The target is a DUF1810 domain-containing protein from Weissella.

Target sequence: MDEALANDIKRFILAQDEANSFQTAVDELTAGKKDSHWMWWVFPQLRALGTSERAVYYGLADVDEARAYLANDTLQERLLKVTNIVLGLTTTDIEAVFGDVDARKLQAAWTLFEAVATDKTPFATGLDRYFDGERHSATLAEI

Starting minibinder sequence: PRSPAKRAVLRLLLALRPMLREMSAARAEGGGSGAEGEEIDDIILRIMHRIFRAVFPDDDDDD

Modelled complex:
């Protein structure tokens, strides 16, 4: 079972590698403003939370898939990299950085990964800094 | 999706993912060669990715 999840999770690496999409996310977040469409494969959320084609295709089915995401060394390193970039921003106005909709996706992603990660600290810190410690209730309801 | 054809493609891609999981699990339980199975699974995943990106290339997604 873990081998099958480990292979399917590579769809995120394919999306991140295409057209330097992951590096674009790094550059935009470092500059303090998301301008491109990379949210679904850089900060994934549970599939049940979205209805778009990308939300359905890249949505994580459940906590087992979220664990498989973090078990992939490349995806774990990349998620921590972009999380740490966001934590390093001087602003606390996360909607100015991500926009209102994508800020909610960030909250959902950090809530999910906090729930499944061995080291919860970076996600908890982000939730504390940018969301007053509030976890994403729809995500909690699904896990 | 706005197009019936695009909806059908998305449904097909979503149906293929659990089938790949079942095939991968069956190979692992049967003690088959993981390297050959991984290569086939990688090829199928890359094909699915190319199909998805060709059908949904630049949609601004607002959900």
């Amino acid at each position: 079972m873990d081998e099958a999840l480990a292979n399917d999770i590579k769809r995120f690496i394919l999306a991140q590698d295409e057209a330097n999409s992951f590096q674009t996310a790094v550059d935009e977040l470092t500059a303090g403003k998301k301008d491109s469409h990379w949210m679904w494969w850089v900060f994934p959320q549970l599939r049940a939370l979205g209805t778009s084609e990308r939300a359905v295709y890249y949505g994580l089915a459940d906590v087992d898939e979220a664990r498989a995401y973090l078990a992939n060394d490349t995806l774990q390193e990349r998620l921590l990299k972009v999380t740490n970039i966001v934590l390093g921003l001087t602003t606390t106005d996360i909607e100015a950085v991500f926009g209102d909709v994508d800020a909610r996706k960030l909250q959902a992603a950090w809530t999910l990964f906090e729930a499944v990660a061995t080291d919860k600290t970076p996600f908890a810190t982000g939730l504390d800094r940018y969301f007053d410690g509030e976890r994403h209730s729809a995500t909690l309801a699904e896990i | 999706p706005r197009s019936p054809a695009k909806r059908a493609v998305l449904r097909l891609l979503l149906a293929l993912r659990p089938m790949l999981r079942e095939m991968s699990a069956a190979r692992a339980e049967g003690g088959g060669s993981g390297a050959e199975g991984e290569e086939i699974d990688d090829i199928i995943l890359r094909i699915m990715h190319r199909i998805f990106r060709a059908v949904f290339p630049d949609d601004d997604d607002d959900d």

All structures and outcomes here are computed, and none rests on a binding measurement.

## Variant 1: R21I/R46I/R53Y

R21I/R46I/R53Y leaves predicted affinity about level with the starting design, which remains the baseline, the best design so far. Neither binder is placed reliably on the target, so there are no contacts to compare.

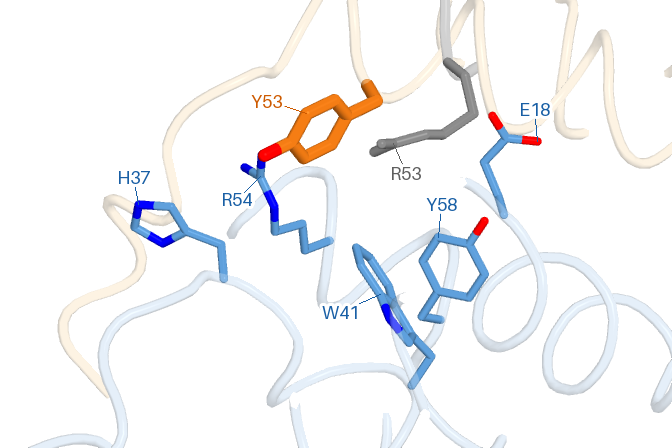
R53Y, with the old side chain in gray, the new one in orange, and target residues including His37, Trp41 and Arg54 in blue. Throughout, dashed lines are the polar contacts of just the one model drawn; some don't hold up in repeat predictions, and the text doesn't count them.

## Variant 2: D63S

D63S is computed to be neutral and is not kept. With or without this acidic side chain at the binder's C-terminus, the binding mode is uncertain.

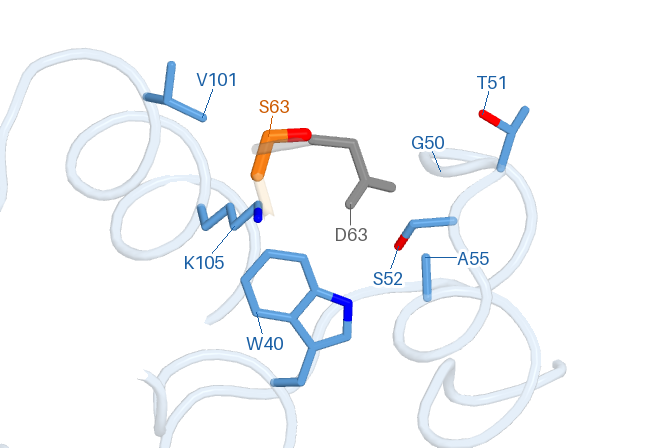
D63S near target Trp40, Ser52 and Lys105.

## Variant 3: L10R/L13W/R46W

With L10R/L13W/R46W, predicted affinity falls, and the baseline stands. Neither design docks convincingly, so contacts cannot explain the decline.

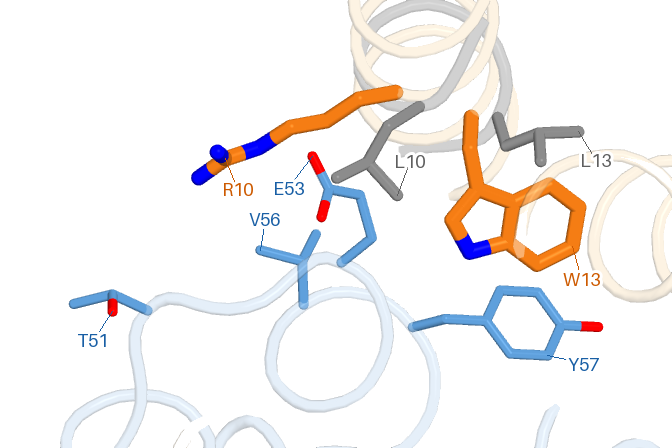
L10R/L13W near target Glu53, Val56 and Tyr57.

## Variant 4: P1Q

P1Q leaves predicted affinity essentially unchanged and is dropped. Replacing the binder's N-terminal proline does not settle where it sits.

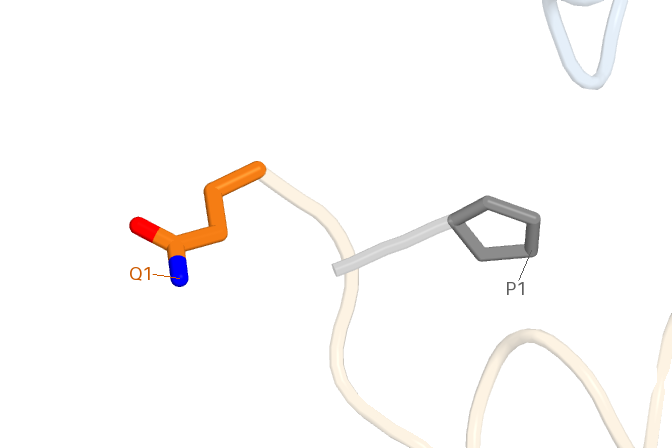
P1Q, with the old binder laid onto the new pose and no target residue close enough to draw.

## Variant 5: F52M

F52M is computed to be favorable and enters the baseline. The binder now adopts a defined pose, with Met52 on its second helix resting against target Glu53, Arg54 and Tyr57. Flexible methionine may fit among these side chains where a rigid phenyl ring cannot.

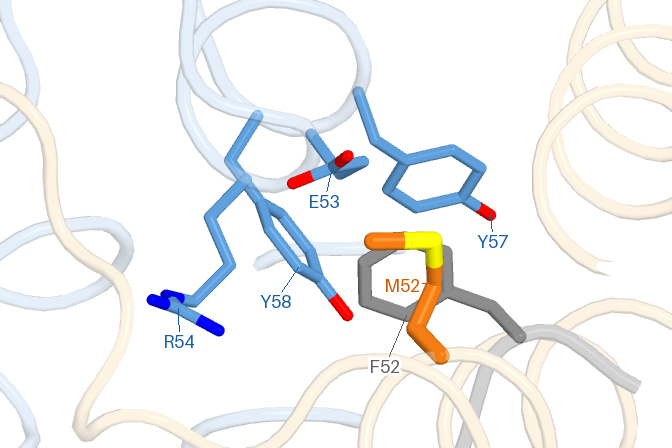
F52M among target Glu53, Arg54, Tyr57 and Tyr58.

## Variant 6: R17Y/R53N

The R17Y/R53N variant is expected to be a weaker binder and is set aside. In the baseline, binder Arg17 on helix 1 forms a salt bridge with target Asp8 and a hydrogen bond to the target's Tyr57 backbone, while binder Arg53 has no consistent partner. The variant's pose is uncertain. Losing Arg17 seems the likelier cause, though the edits are not separated.

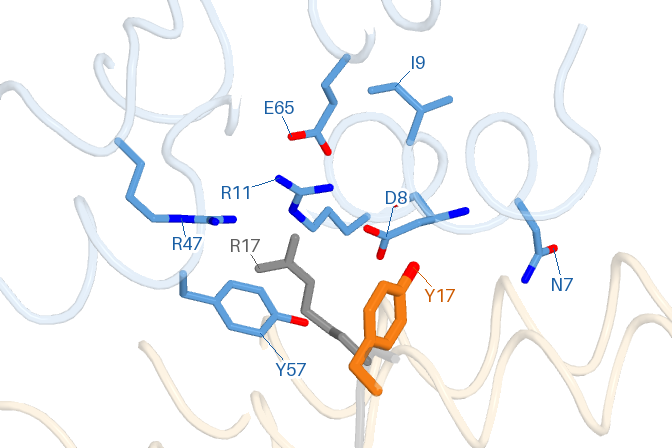
R17Y, laid onto the earlier design's pose, near target Asp8, Arg11, Tyr57 and Glu65.

## Variant 7: L13F/L45A/D60S

Predicted affinity falls sharply with L13F/L45A/D60S, and the baseline holds. Before the edits, binder Leu13 meets target Tyr57, binder Leu45 lies across target Lys10, Arg11 and Leu14, and binder Asp60 grazes target Arg54. Afterward no reliable placement remains. Alanine plausibly leaves a gap under helix 2, but the other edits may contribute.

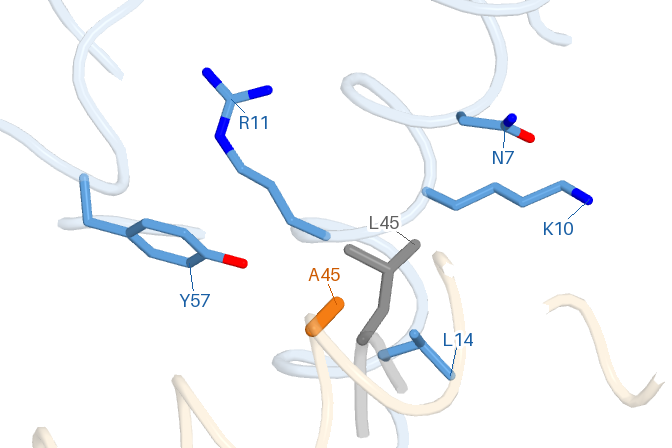
L45A facing target Lys10, Arg11 and Leu14.

## Variant 8: L13R/L14V/R50L

L13R/L14V/R50L is computed to be strongly unfavorable and is discarded. Binder Leu13 and Leu14 together cover target Val56 and Tyr57 in the baseline, and binder Arg50 pairs with target Glu18. The variant has no settled pose, perhaps because it disturbs a hydrophobic patch and removes a salt bridge at once.

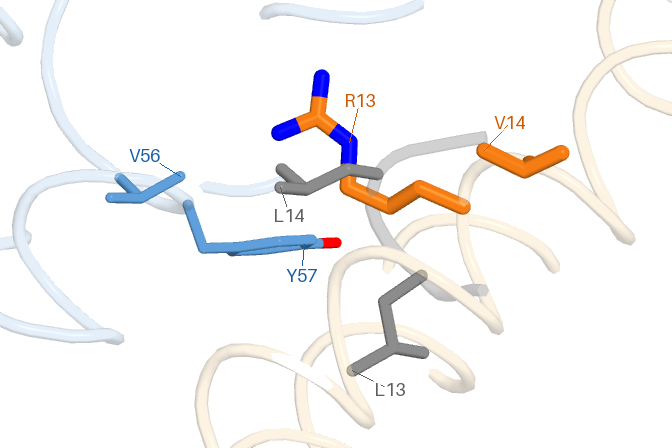
L13R/L14V, laid onto the earlier design's pose, beside target Val56 and Tyr57.

## Variant 9: E38H/H49L

Predicted affinity decreases with E38H/H49L, so neither edit is kept. Binder Glu38 sits near the like-charged target Glu3, while binder His49 contacts target Ala15, Glu18 and Trp41 and hydrogen-bonds to Tyr58. Docking becomes uncertain after the edits. Losing the ring of His49 may outweigh any relief of charge repulsion.

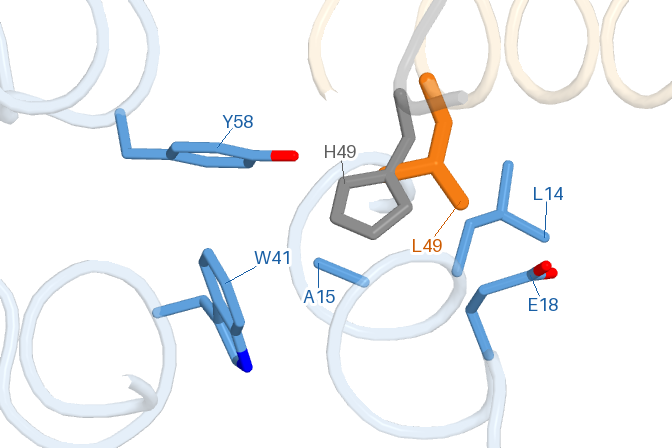
H49L among target Ala15, Glu18, Trp41 and Tyr58.

## Variant 10: L14M/S24V/D41S

Predicted affinity rises with L14M/S24V/D41S, and all three edits carry forward. Binder Met14 keeps leucine's contacts with target Val56 and Tyr57. Binder Val24 reaches target Glu3 and Ala4 as well as Asn7, and binder Ser41 hydrogen-bonds to that asparagine, which aspartate only leaned against.

Elsewhere, binder Arg17 gains a salt bridge with target Glu65, while binder His49 loses its hydrogen bond to target Tyr58. A closer fit around target Asn7 may explain the gain, but no edit is isolated.

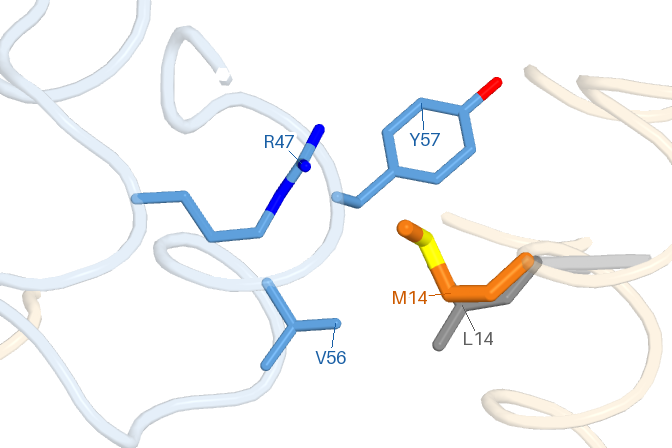
L14M near target Arg47, Val56 and Tyr57.

## Variant 11: R2F/L20Q

The R2F/L20Q variant is expected to be a much weaker binder and is dropped. In the baseline, binder Arg2 forms a salt bridge with target Glu53, and binder Leu20 only brushes target Asn7. The variant cannot be placed with confidence. Losing the charge pair may matter, but these contacts do not clearly explain so large a fall.

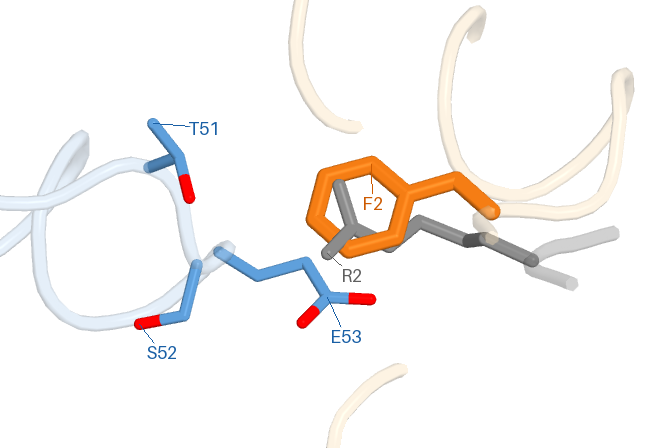
R2F near target Thr51, Ser52 and Glu53.

## Variant 12: R17E

With R17E, predicted affinity decreases steeply, so arginine stays. Binder Arg17 bridges target Asp8 and Glu65 and hydrogen-bonds to the Tyr57 backbone, despite the nearby target Arg11 and Arg47. With glutamate, the defined pose disappears. Reversing the charge probably turns attraction to both acids into repulsion, and it also removes the hydrogen-bond donor.

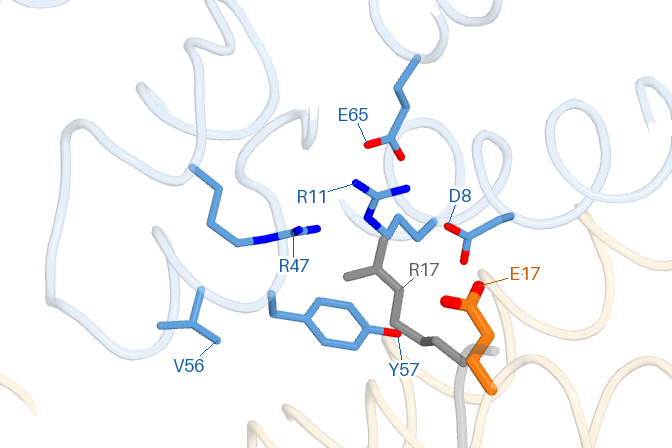
R17E, laid onto the earlier design's pose, among target Asp8, Arg11, Arg47, Tyr57 and Glu65.

## Variant 13: M52A

M52A is computed to be unfavorable, and methionine is retained. Binder Met52 spans target Glu53, Arg54, Tyr57 and Tyr58, whereas alanine reaches only Tyr57, which binder Phe56 now also touches. Together with the phenylalanine result, this suggests that the site needs both reach and flexibility.

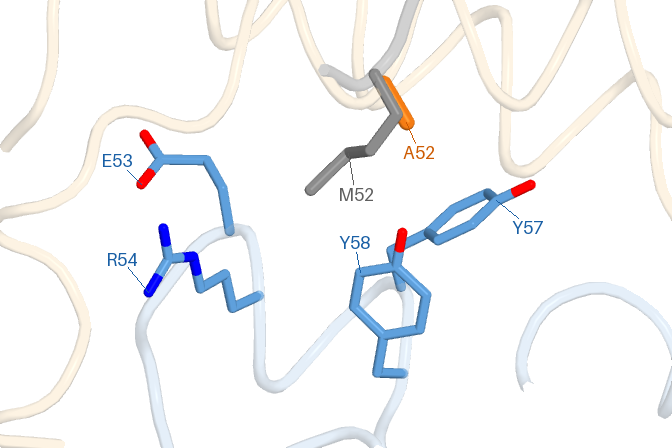
M52A among target Glu53, Arg54, Tyr57 and Tyr58.

## Variant 14: E38R/M48I

Predicted affinity increases greatly with E38R/M48I, which becomes the baseline. Binder Glu38 has no stable partner, whereas Arg38 skims target Glu3, Asn7 and Lys10. Binder Ile48 sits against target Tyr57, which methionine hardly reaches.

Binder His49 also recovers its contacts with target Glu18, Trp41 and Tyr58, although binder Leu13 and Val24 lose some packing. Better seating of helix 2 and a better charge match near target Glu3 could both contribute.

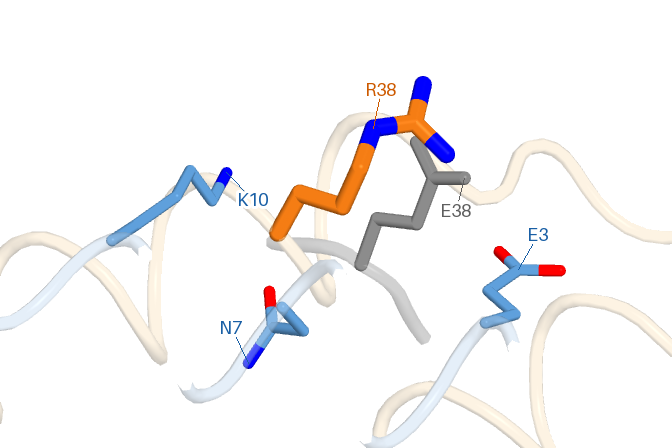
E38R near target Glu3, Asn7 and Lys10.

## Variant 15: R38K/L45K/F56Y

Predicted affinity falls with R38K/L45K/F56Y, leaving the baseline in place. Binder Lys38 gains a salt bridge with target Glu3. Binder Lys45 keeps leucine's partners, adds target Asp8 and hydrogen-bonds to the Asn7 backbone, while binder Tyr56 repeats phenylalanine's contacts. These contacts do not explain the loss, though burying lysine beside target Lys10 and Arg11 may be costly.

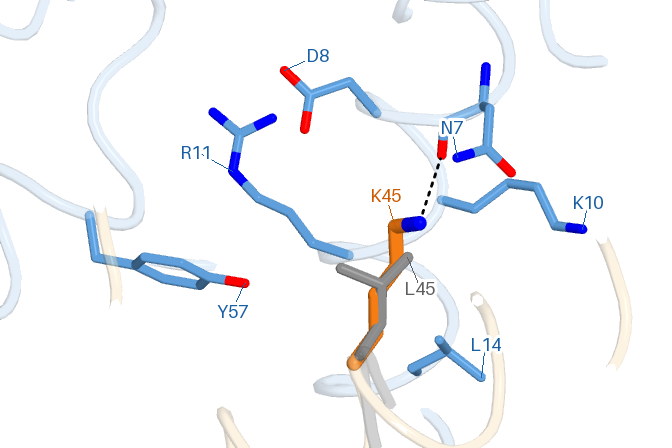
L45K facing target Asn7, Asp8, Lys10, Arg11 and Leu14.

## Variant 16: R2L/R21A/D60P

The R2L/R21A/D60P variant is expected to be a stronger binder and becomes the baseline. Binder Arg2 has no lasting contact by this stage, whereas Leu2 lies against target Glu53. Binder Ala21 still meets target Ala4 but gives up arginine's salt bridge with Asp8.

Binder Pro60 loses aspartate's faint contact with target Ser52, while binder Asp62 gains hydrogen bonds to target Ser52 and Lys105, taking over the latter from binder Asp61. Proline may help position the tail, but the edits cannot be credited separately.

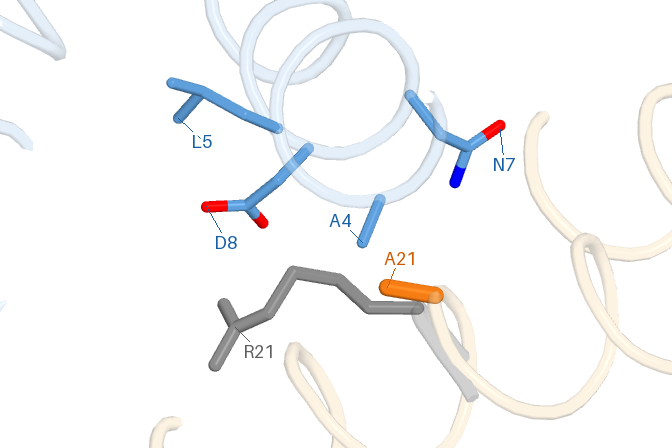
R21A near target Ala4, Asn7 and Asp8.

## Variant 17: R38D

R38D is computed to be unfavorable and is not adopted. Both side chains make only glancing contact with target Asn7 and Lys10, and the distant binder Asp62 loses a salt bridge with target Lys105. Local contacts offer no explanation, although repulsion from target Glu3 is possible.

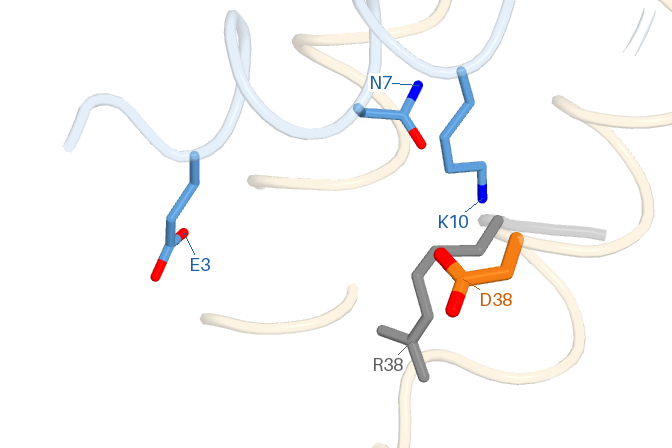
R38D near target Glu3, Asn7 and Lys10.

## Final design

The best design overall is variant 16, carrying R2L/L14M/R21A/S24V/E38R/D41S/M48I/F52M/D60P. Its predicted affinity is far above that of the start, and its interface is modelled with confidence.

Final sequence: PLSPAKRAVLRLLMALRPMLAEMVAARAEGGGSGAEGREISDIILRIIHRIMRAVFPDDPDDD

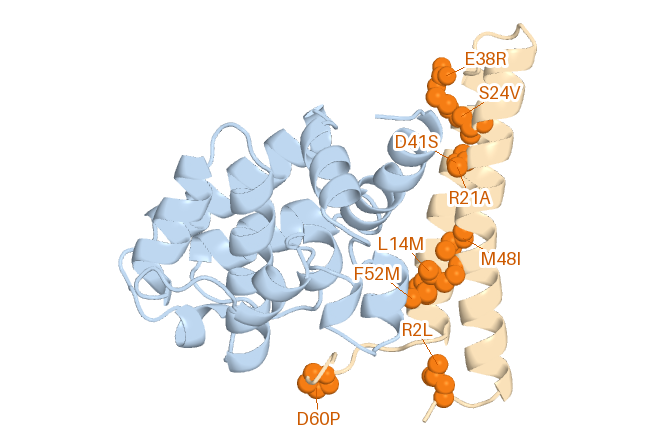
The whole final complex, with the target in pale blue, the binder in pale orange and side chains that differ from the start as orange spheres.

## What the target wants

Single edits give the firmest guidance. The predictions favor arginine at binder position 17 to pair with target Asp8 and Glu65, and methionine over phenylalanine or alanine at 52, against target Glu53 and Tyr57. At binder position 38, they prefer arginine to aspartate.

Grouped edits give more tentative support to hydrophobic binder Met14 and Ile48 around target Tyr57, and to binder Leu45 across target Lys10, Arg11 and Leu14. The favored designs also place binder Val24 and Ser41 at target Asn7, binder His49 at target Tyr58, and binder Arg50 at target Glu18. Binder Asp62 pairs with target Arg54 and Lys105 in the final model but is never varied.

The predictions argue against acids at binder positions 17 and 38 and a short side chain at 52. Less certainly, they disfavor alanine or lysine at 45 and leucine at 49 or 50.